# Designing a minibinder for a ribonuclease P protein

The target is the ribonuclease P protein component from a Gammaproteobacteria bacterium.

Target sequence: MQQQAATSGFPRTSRLLQAKDYRAVFSNARHKASCRFFLVLAIPDESGAARLGLVVSRKNVPGAVQRNRLKRLIRENFRRRQTQLCGASLVVLARKGAHRHPNSALNGKLNKLLDDLLGKMRSTGAAECGTASRESP

Starting binder: QKEELLELGGRYVFIFRDLDGKIYVLTFSSSSDELDDTLAELMELYESGKITDEQFKEFVDAAFEAMELLLR

Nothing here is measured: all structures and binding effects are computational predictions.

## Step 1: Phe56Tyr + Glu65Asp

Problem: Binder Phe56 rests against target Phe26 and Leu41, and Glu65 forms a salt bridge with target Arg23. Is the Phe56Tyr + Glu65Asp variant predicted to bind less or more avidly than its parent, the best design so far?

Solution: More avidly, so it becomes the parent. Tyr56 leaves target Leu41 but stays against Phe26 and hydrogen-bonds to its backbone, while Asp65 keeps the salt bridge. The added bond may help, though neither substitution is tested alone.

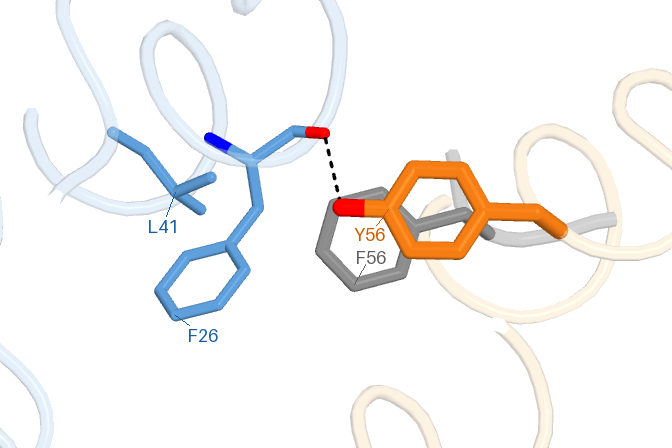
Phe56Tyr near target Phe26 and Leu41, with the old side chain gray, the new one orange and target residues blue. Each close-up shows one of several predicted models, with close polar atoms joined by dashes; the discussion ignores those that don't recur across predictions.

## Step 2: Ser32Met + Leu39Ala

Problem: In binder helix 2, Ser32 has no lasting contact and Leu39 touches target Phe26. True or false: with Ser32Met + Leu39Ala, predicted binding falls short of the parent's.

Solution: True, and the parent stays. Met32 only grazes the target's N-terminus, while Ala39 touches target Met1, Phe26 and Val55. These contacts do not clearly explain the loss.

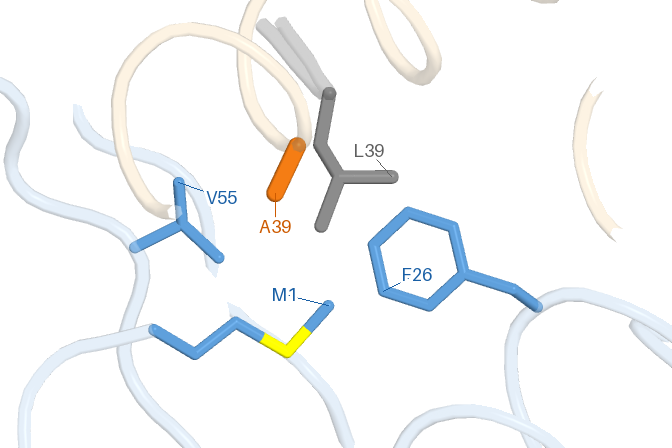
Leu39Ala with target Met1, Phe26 and Val55.

## Step 3: Lys57Glu + Asp65Glu

Problem: In binder helix 3, Lys57 brushes target Ser27 and Asp65 pairs with target Arg23. Suppose Lys57Glu + Asp65Glu were present. Would the model predict a poorer binder?

Solution: Yes, a far poorer one, with no reliable placement on the target. Glu65 worked in the starting design, so suspicion falls on the charge reversal at 57.

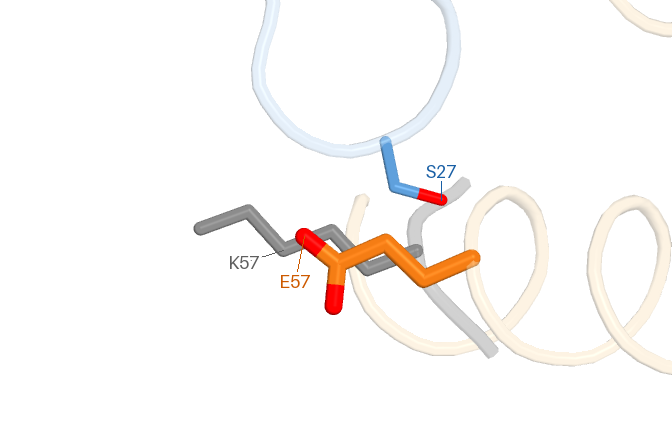
Lys57Glu beside target Ser27.

## Step 4: Glu41Asp + Glu47Gly

Problem: Binder Glu41 pairs with target Lys59, while Glu47 touches target Leu39 and pairs with Arg95. If we introduce Glu41Asp + Glu47Gly, does predicted binding go down?

Solution: No, it holds steady, and the parent stays. Asp41 keeps its salt bridge, whereas Gly47 merely skims target Lys32 and Leu39. The bridge from 47 seems dispensable.

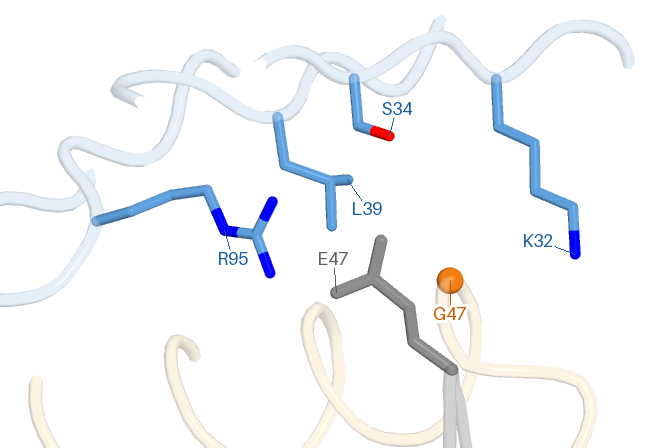
Glu47Gly with target Lys32, Ser34, Leu39 and Arg95.

## Step 5: Asp36Ser + Glu68Trp

Problem: Binder Asp36 lies against target Val55 and Ser57, and Glu68 grazes target Arg23. Does Asp36Ser + Glu68Trp show enhanced predicted affinity?

Solution: No, diminished. Ser36 keeps target Ser57 but loses Val55, and Trp68 finds no regular partner. Serine may be too small to fill its site.

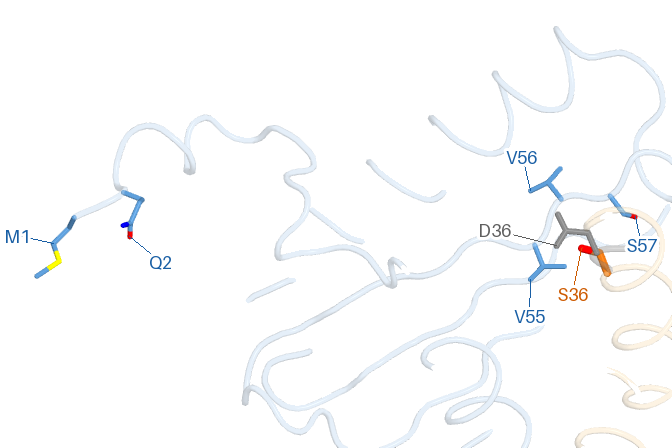
Asp36Ser near target Val55, Val56 and Ser57.

## Step 6: Asp61Ser + Phe64Tyr

Problem: Binder Asp61 pairs with target Arg23, and Phe64 nestles among target Ala19, Tyr22, Arg23 and Phe26. How should Asp61Ser + Phe64Tyr rank against the parent in predicted binding?

Solution: Far below. Ser61 cannot form the salt bridge, and Tyr64 loses target Phe26. Either the missing charge or a hydroxyl in a largely nonpolar site could be responsible.

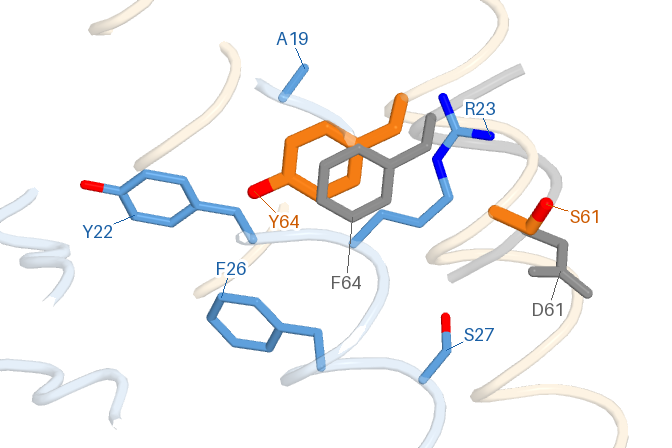
Asp61Ser and Phe64Tyr with target Ala19, Tyr22, Arg23 and Phe26.

## Step 7: Phe64Trp + Glu68Leu

Problem: Binder Phe64 sits against the target's Ala19–Phe26 stretch, and Glu68 just reaches Arg23. Is Phe64Trp + Glu68Leu predicted to bind less or more avidly?

Solution: Far less avidly, without a trustworthy bound arrangement. Tryptophan may be too bulky here, although Leu68 could contribute.

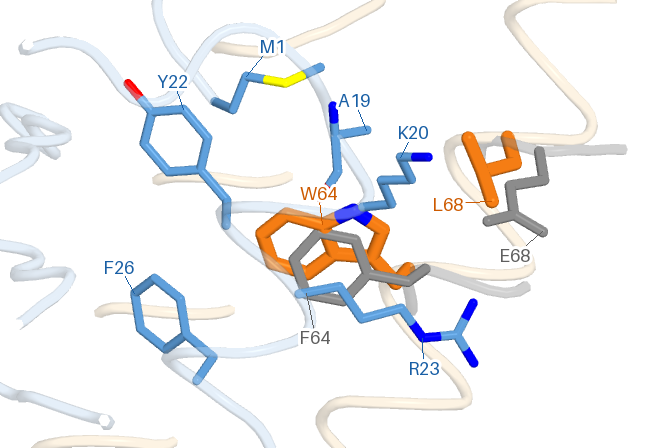
Phe64Trp and Glu68Leu near target Ala19, Tyr22, Arg23 and Phe26.

## Step 8: Ser32Met + Asp36Leu + Leu39Ala

Problem: Binder Ser32 is unengaged, Asp36 touches target Val55 and Ser57, and Leu39 touches target Phe26. True or false: Ser32Met + Asp36Leu + Leu39Ala weakens predicted binding.

Solution: False; it improves, giving a new parent. Leu36 meets target Tyr22 and Val55, Met32 reaches Gln18 and Ala19, and Ala39 keeps Phe26. Only Asp36Leu separates this variant from step 2, so it makes the difference in this background. Leucine probably suits these nonpolar neighbors better than a charge does, even though binder Asp37 loses its hydrogen bonds to the target backbone.

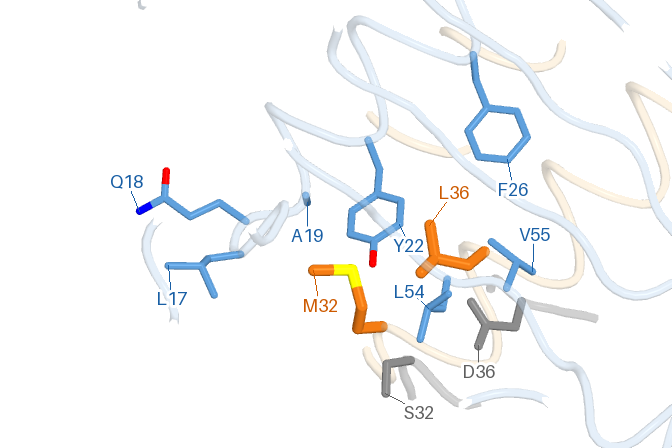
Ser32Met and Asp36Leu with target Gln18, Ala19, Tyr22 and Val55.

## Step 9: Tyr46Val + Asp65Met + Glu68Ser

Problem: Binder Tyr46 brushes target Lys32, while Asp65 and Glu68 both now pair with target Arg23. Would Tyr46Val + Asp65Met + Glu68Ser make a poorer binder in the model?

Solution: Yes, a poorer one. None of the new residues holds a contact. Stripping acidic partners from target Arg23 is a plausible cause.

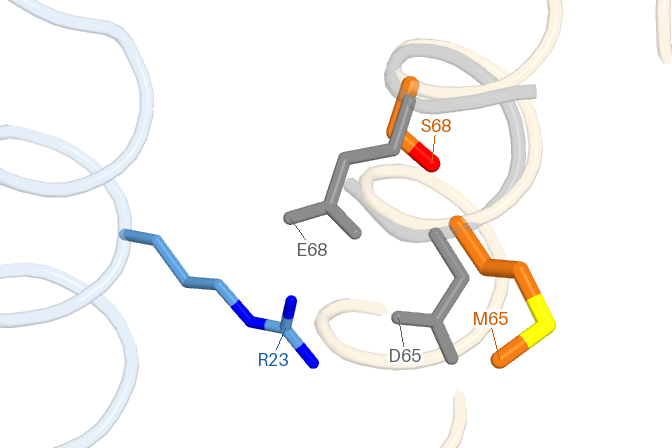
Asp65Met and Glu68Ser near target Arg23.

## Step 10: Met32Thr + Leu36Glu

Problem: Binder Met32 covers target Gln18 and Ala19, and Leu36 covers target Tyr22 and Val55. If we introduce Met32Thr + Leu36Glu, does predicted binding go down?

Solution: Yes, sharply, and the binder's position becomes uncertain. Polar replacements probably undo the hydrophobic packing gained in step 8.

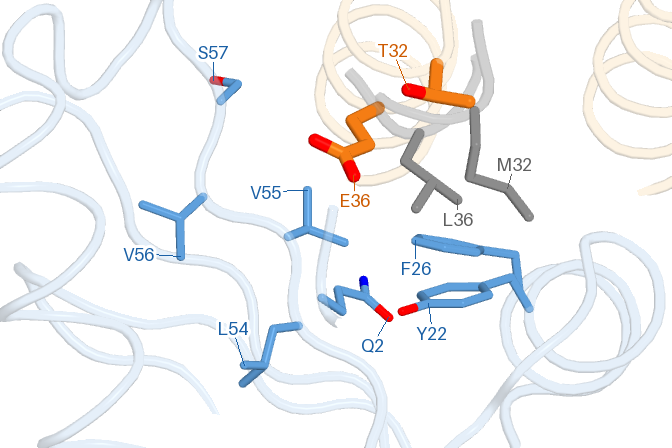
Met32Thr and Leu36Glu near target Tyr22, Phe26 and Val55.

## Step 11: Ala39Gly + Glu44Arg

Problem: Binder Ala39 touches target Phe26, and Glu44 pairs with target Arg95. Does Ala39Gly + Glu44Arg enhance predicted affinity?

Solution: No, it is greatly diminished. Arg44 puts a positive charge beside target Arg95, and Gly39 hardly reaches Phe26. Repulsion and lost packing may both contribute.

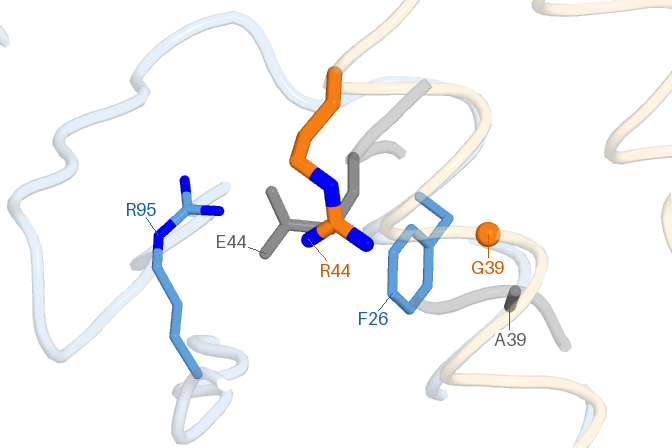
Ala39Gly and Glu44Arg with target Phe26 and Arg95.

## Step 12: Glu47Asp + Phe64Tyr + Asp65Thr

Problem: Binder Glu47 now pairs with target Lys32, Phe64 contacts target Ala19, Tyr22, Arg23 and Phe26, and Asp65 pairs with Arg23. Where should Glu47Asp + Phe64Tyr + Asp65Thr rank in predicted binding?

Solution: Far below the parent. Asp47 keeps its bridge, but Thr65 loses contact and Tyr64 touches only target Lys20 and Arg23. As in step 6, a displaced ring and a missing acid are both suspects.

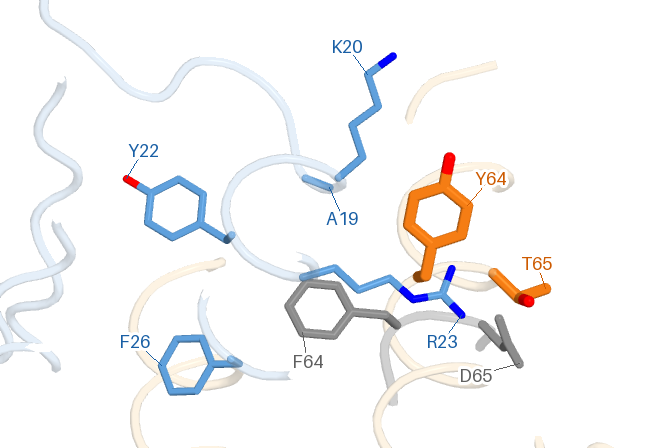
Phe64Tyr and Asp65Thr with target Lys20, Tyr22, Arg23 and Phe26.

## Step 13: Met32Leu + Glu68Ala

Problem: Binder Met32 lies against target Gln18 and Ala19, and Glu68 pairs with target Arg23. Is Met32Leu + Glu68Ala predicted to bind less or more avidly?

Solution: About equally, so the parent stays. Leu32 touches target Ala19 and Tyr22, apparently serving as well as methionine. Ala68 loses the bridge, perhaps harmlessly because binder Asp61 and Asp65 remain.

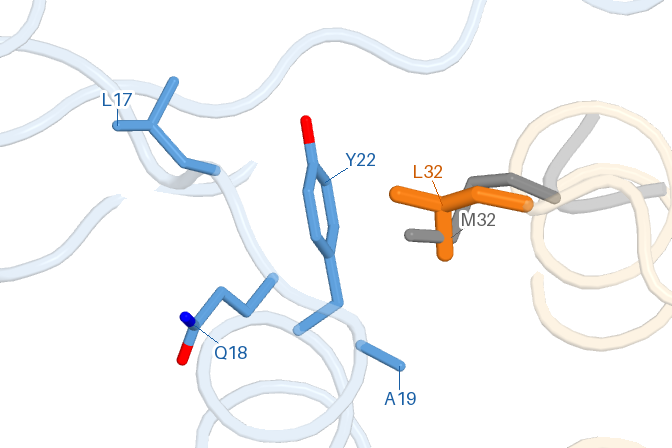
Met32Leu with target Gln18, Ala19 and Tyr22.

## Step 14: Leu36Lys + Tyr56Trp + Phe64Tyr

Problem: Binder Leu36 touches target Tyr22 and Val55, Tyr56 hydrogen-bonds to target Phe26, and Phe64 adjoins both Tyr22 and Phe26. True or false: Leu36Lys + Tyr56Trp + Phe64Tyr lowers predicted binding.

Solution: True, by a wide margin, and no dependable complex emerges. Added charge at 36, bulk at 56 or polarity at 64 could each be to blame.

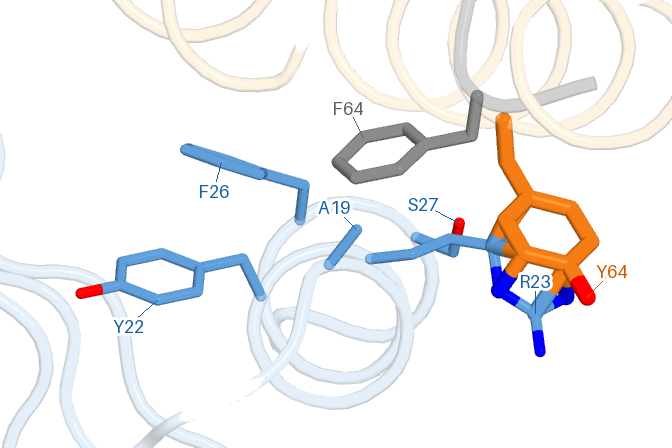
Phe64Tyr near target Ala19, Tyr22, Arg23 and Phe26.

## Step 15: Ala40Val + Glu47Gln

Problem: Binder Ala40 touches target Leu93, and Glu47 pairs with target Lys32. Suppose Ala40Val + Glu47Gln were present. Would we expect a poorer binder?

Solution: Yes, a poorer one by prediction. Val40 touches target Phe26 as well as Leu93, while Gln47 loses the salt bridge. Since 47 tolerated glycine earlier, crowding by valine seems the likelier cause.

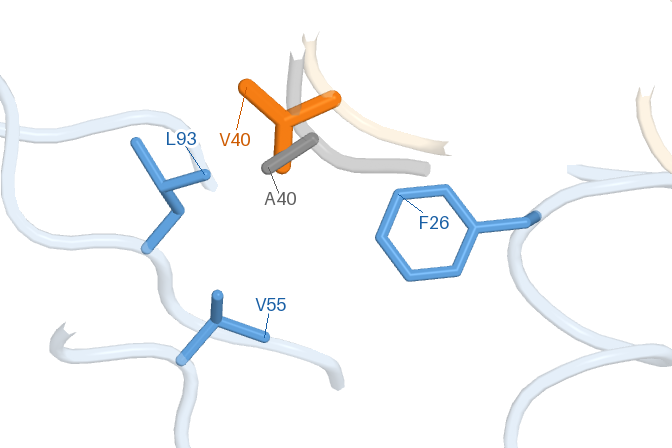
Ala40Val with target Phe26, Val55 and Leu93.

## Step 16: Ala40Gly + Met67Trp

Problem: Binder Ala40 meets target Leu93, and Met67 meets target Ala19. If we introduce Ala40Gly + Met67Trp, does predicted binding go down?

Solution: No, it rises greatly, and this becomes the parent. Gly40 only skims target Phe26 and Leu93, Trp67 stays on Ala19, and binder Met32 gains target Tyr22. Glycine may relieve crowding and tryptophan may cover more surface, but the contacts alone do not explain so large a gain.

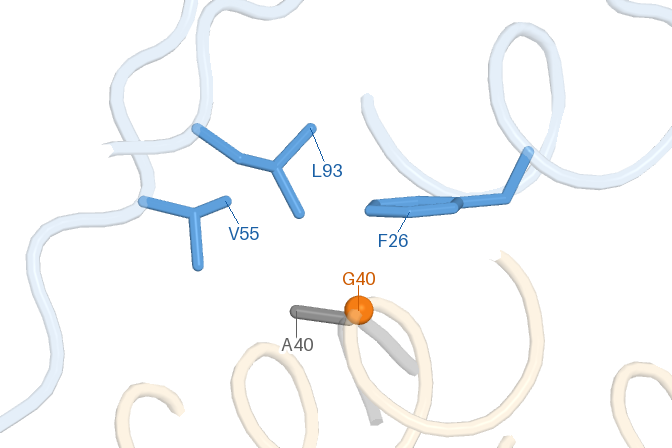
Ala40Gly with target Phe26, Val55 and Leu93.

## Step 17: Asp37His + Lys57Ala

Problem: Binder Asp37 touches target Ser57, while binder Lys57 has no persistent partner. Does Asp37His + Lys57Ala enhance predicted affinity?

Solution: No, it is much diminished. Neither new residue engages the target, and the binder shifts, losing salt bridges to target Lys32 and Lys59. Removing an acid near a basic target loop may matter, but step 3 also casts suspicion on replacing binder Lys57.

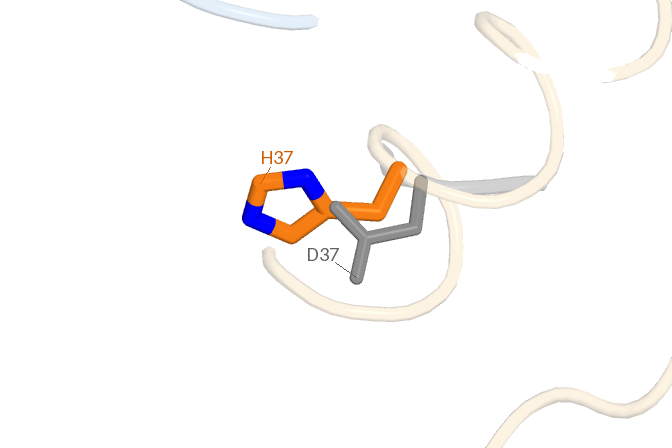
Asp37His, with the old binder laid onto the new pose and no target residue close enough to draw.

## Step 18: Met43Ala + Glu47Val

Problem: Binder Met43 touches target Phe26, Lys32, Leu39 and Leu41, and Glu47 pairs with Lys32. How should Met43Ala + Glu47Val rank in predicted binding?

Solution: About level with the parent, which stays. Ala43 keeps only target Phe26, while Val47 lies against target Lys32 and Leu39. New contacts from binder Tyr46 and Val60 may compensate.

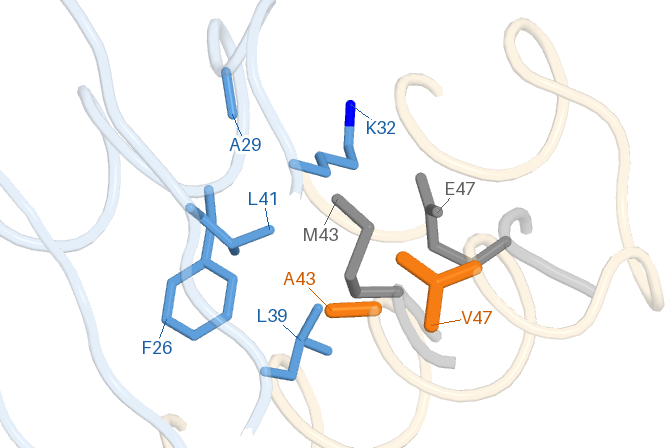
Met43Ala and Glu47Val with target Phe26, Lys32, Leu39 and Leu41.

## The final design

The best design comes from step 16 and is predicted to bind far better than the start, with a confidently modelled interface. It carries Ser32Met + Asp36Leu + Leu39Ala + Ala40Gly + Phe56Tyr + Glu65Asp + Met67Trp.

Final binder: QKEELLELGGRYVFIFRDLDGKIYVLTFSSSMDELLDTAGELMELYESGKITDEQYKEFVDAAFDAWELLLR

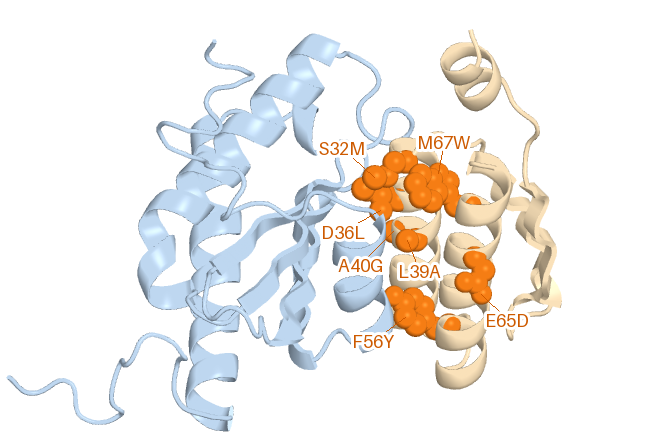
The final complex, with the target pale blue, the binder pale orange and side chains that differ from the start as orange spheres.

## What this target wants

The predictions favor hydrophobic cover over target Ala19, Tyr22 and Phe26: methionine or leucine at binder position 32, leucine at 36 and phenylalanine at 64. The best design adds tryptophan at 67, tyrosine at 56 to bond with the target backbone, and small residues at 39 and 40, alanine and glycine respectively.

Around this core, they favor acids facing the target's basic residues: binder 61 and 65 at Arg23, 44 at Arg95 and 41 at Lys59. Binder positions 43, 47 and 68 appear more forgiving.

They disfavor polar or charged residues at binder 36, tyrosine or tryptophan at 64, valine at 40, arginine at 44, and replacing Asp37 or Lys57. These warnings come from combined substitutions, so most individual effects remain inferences.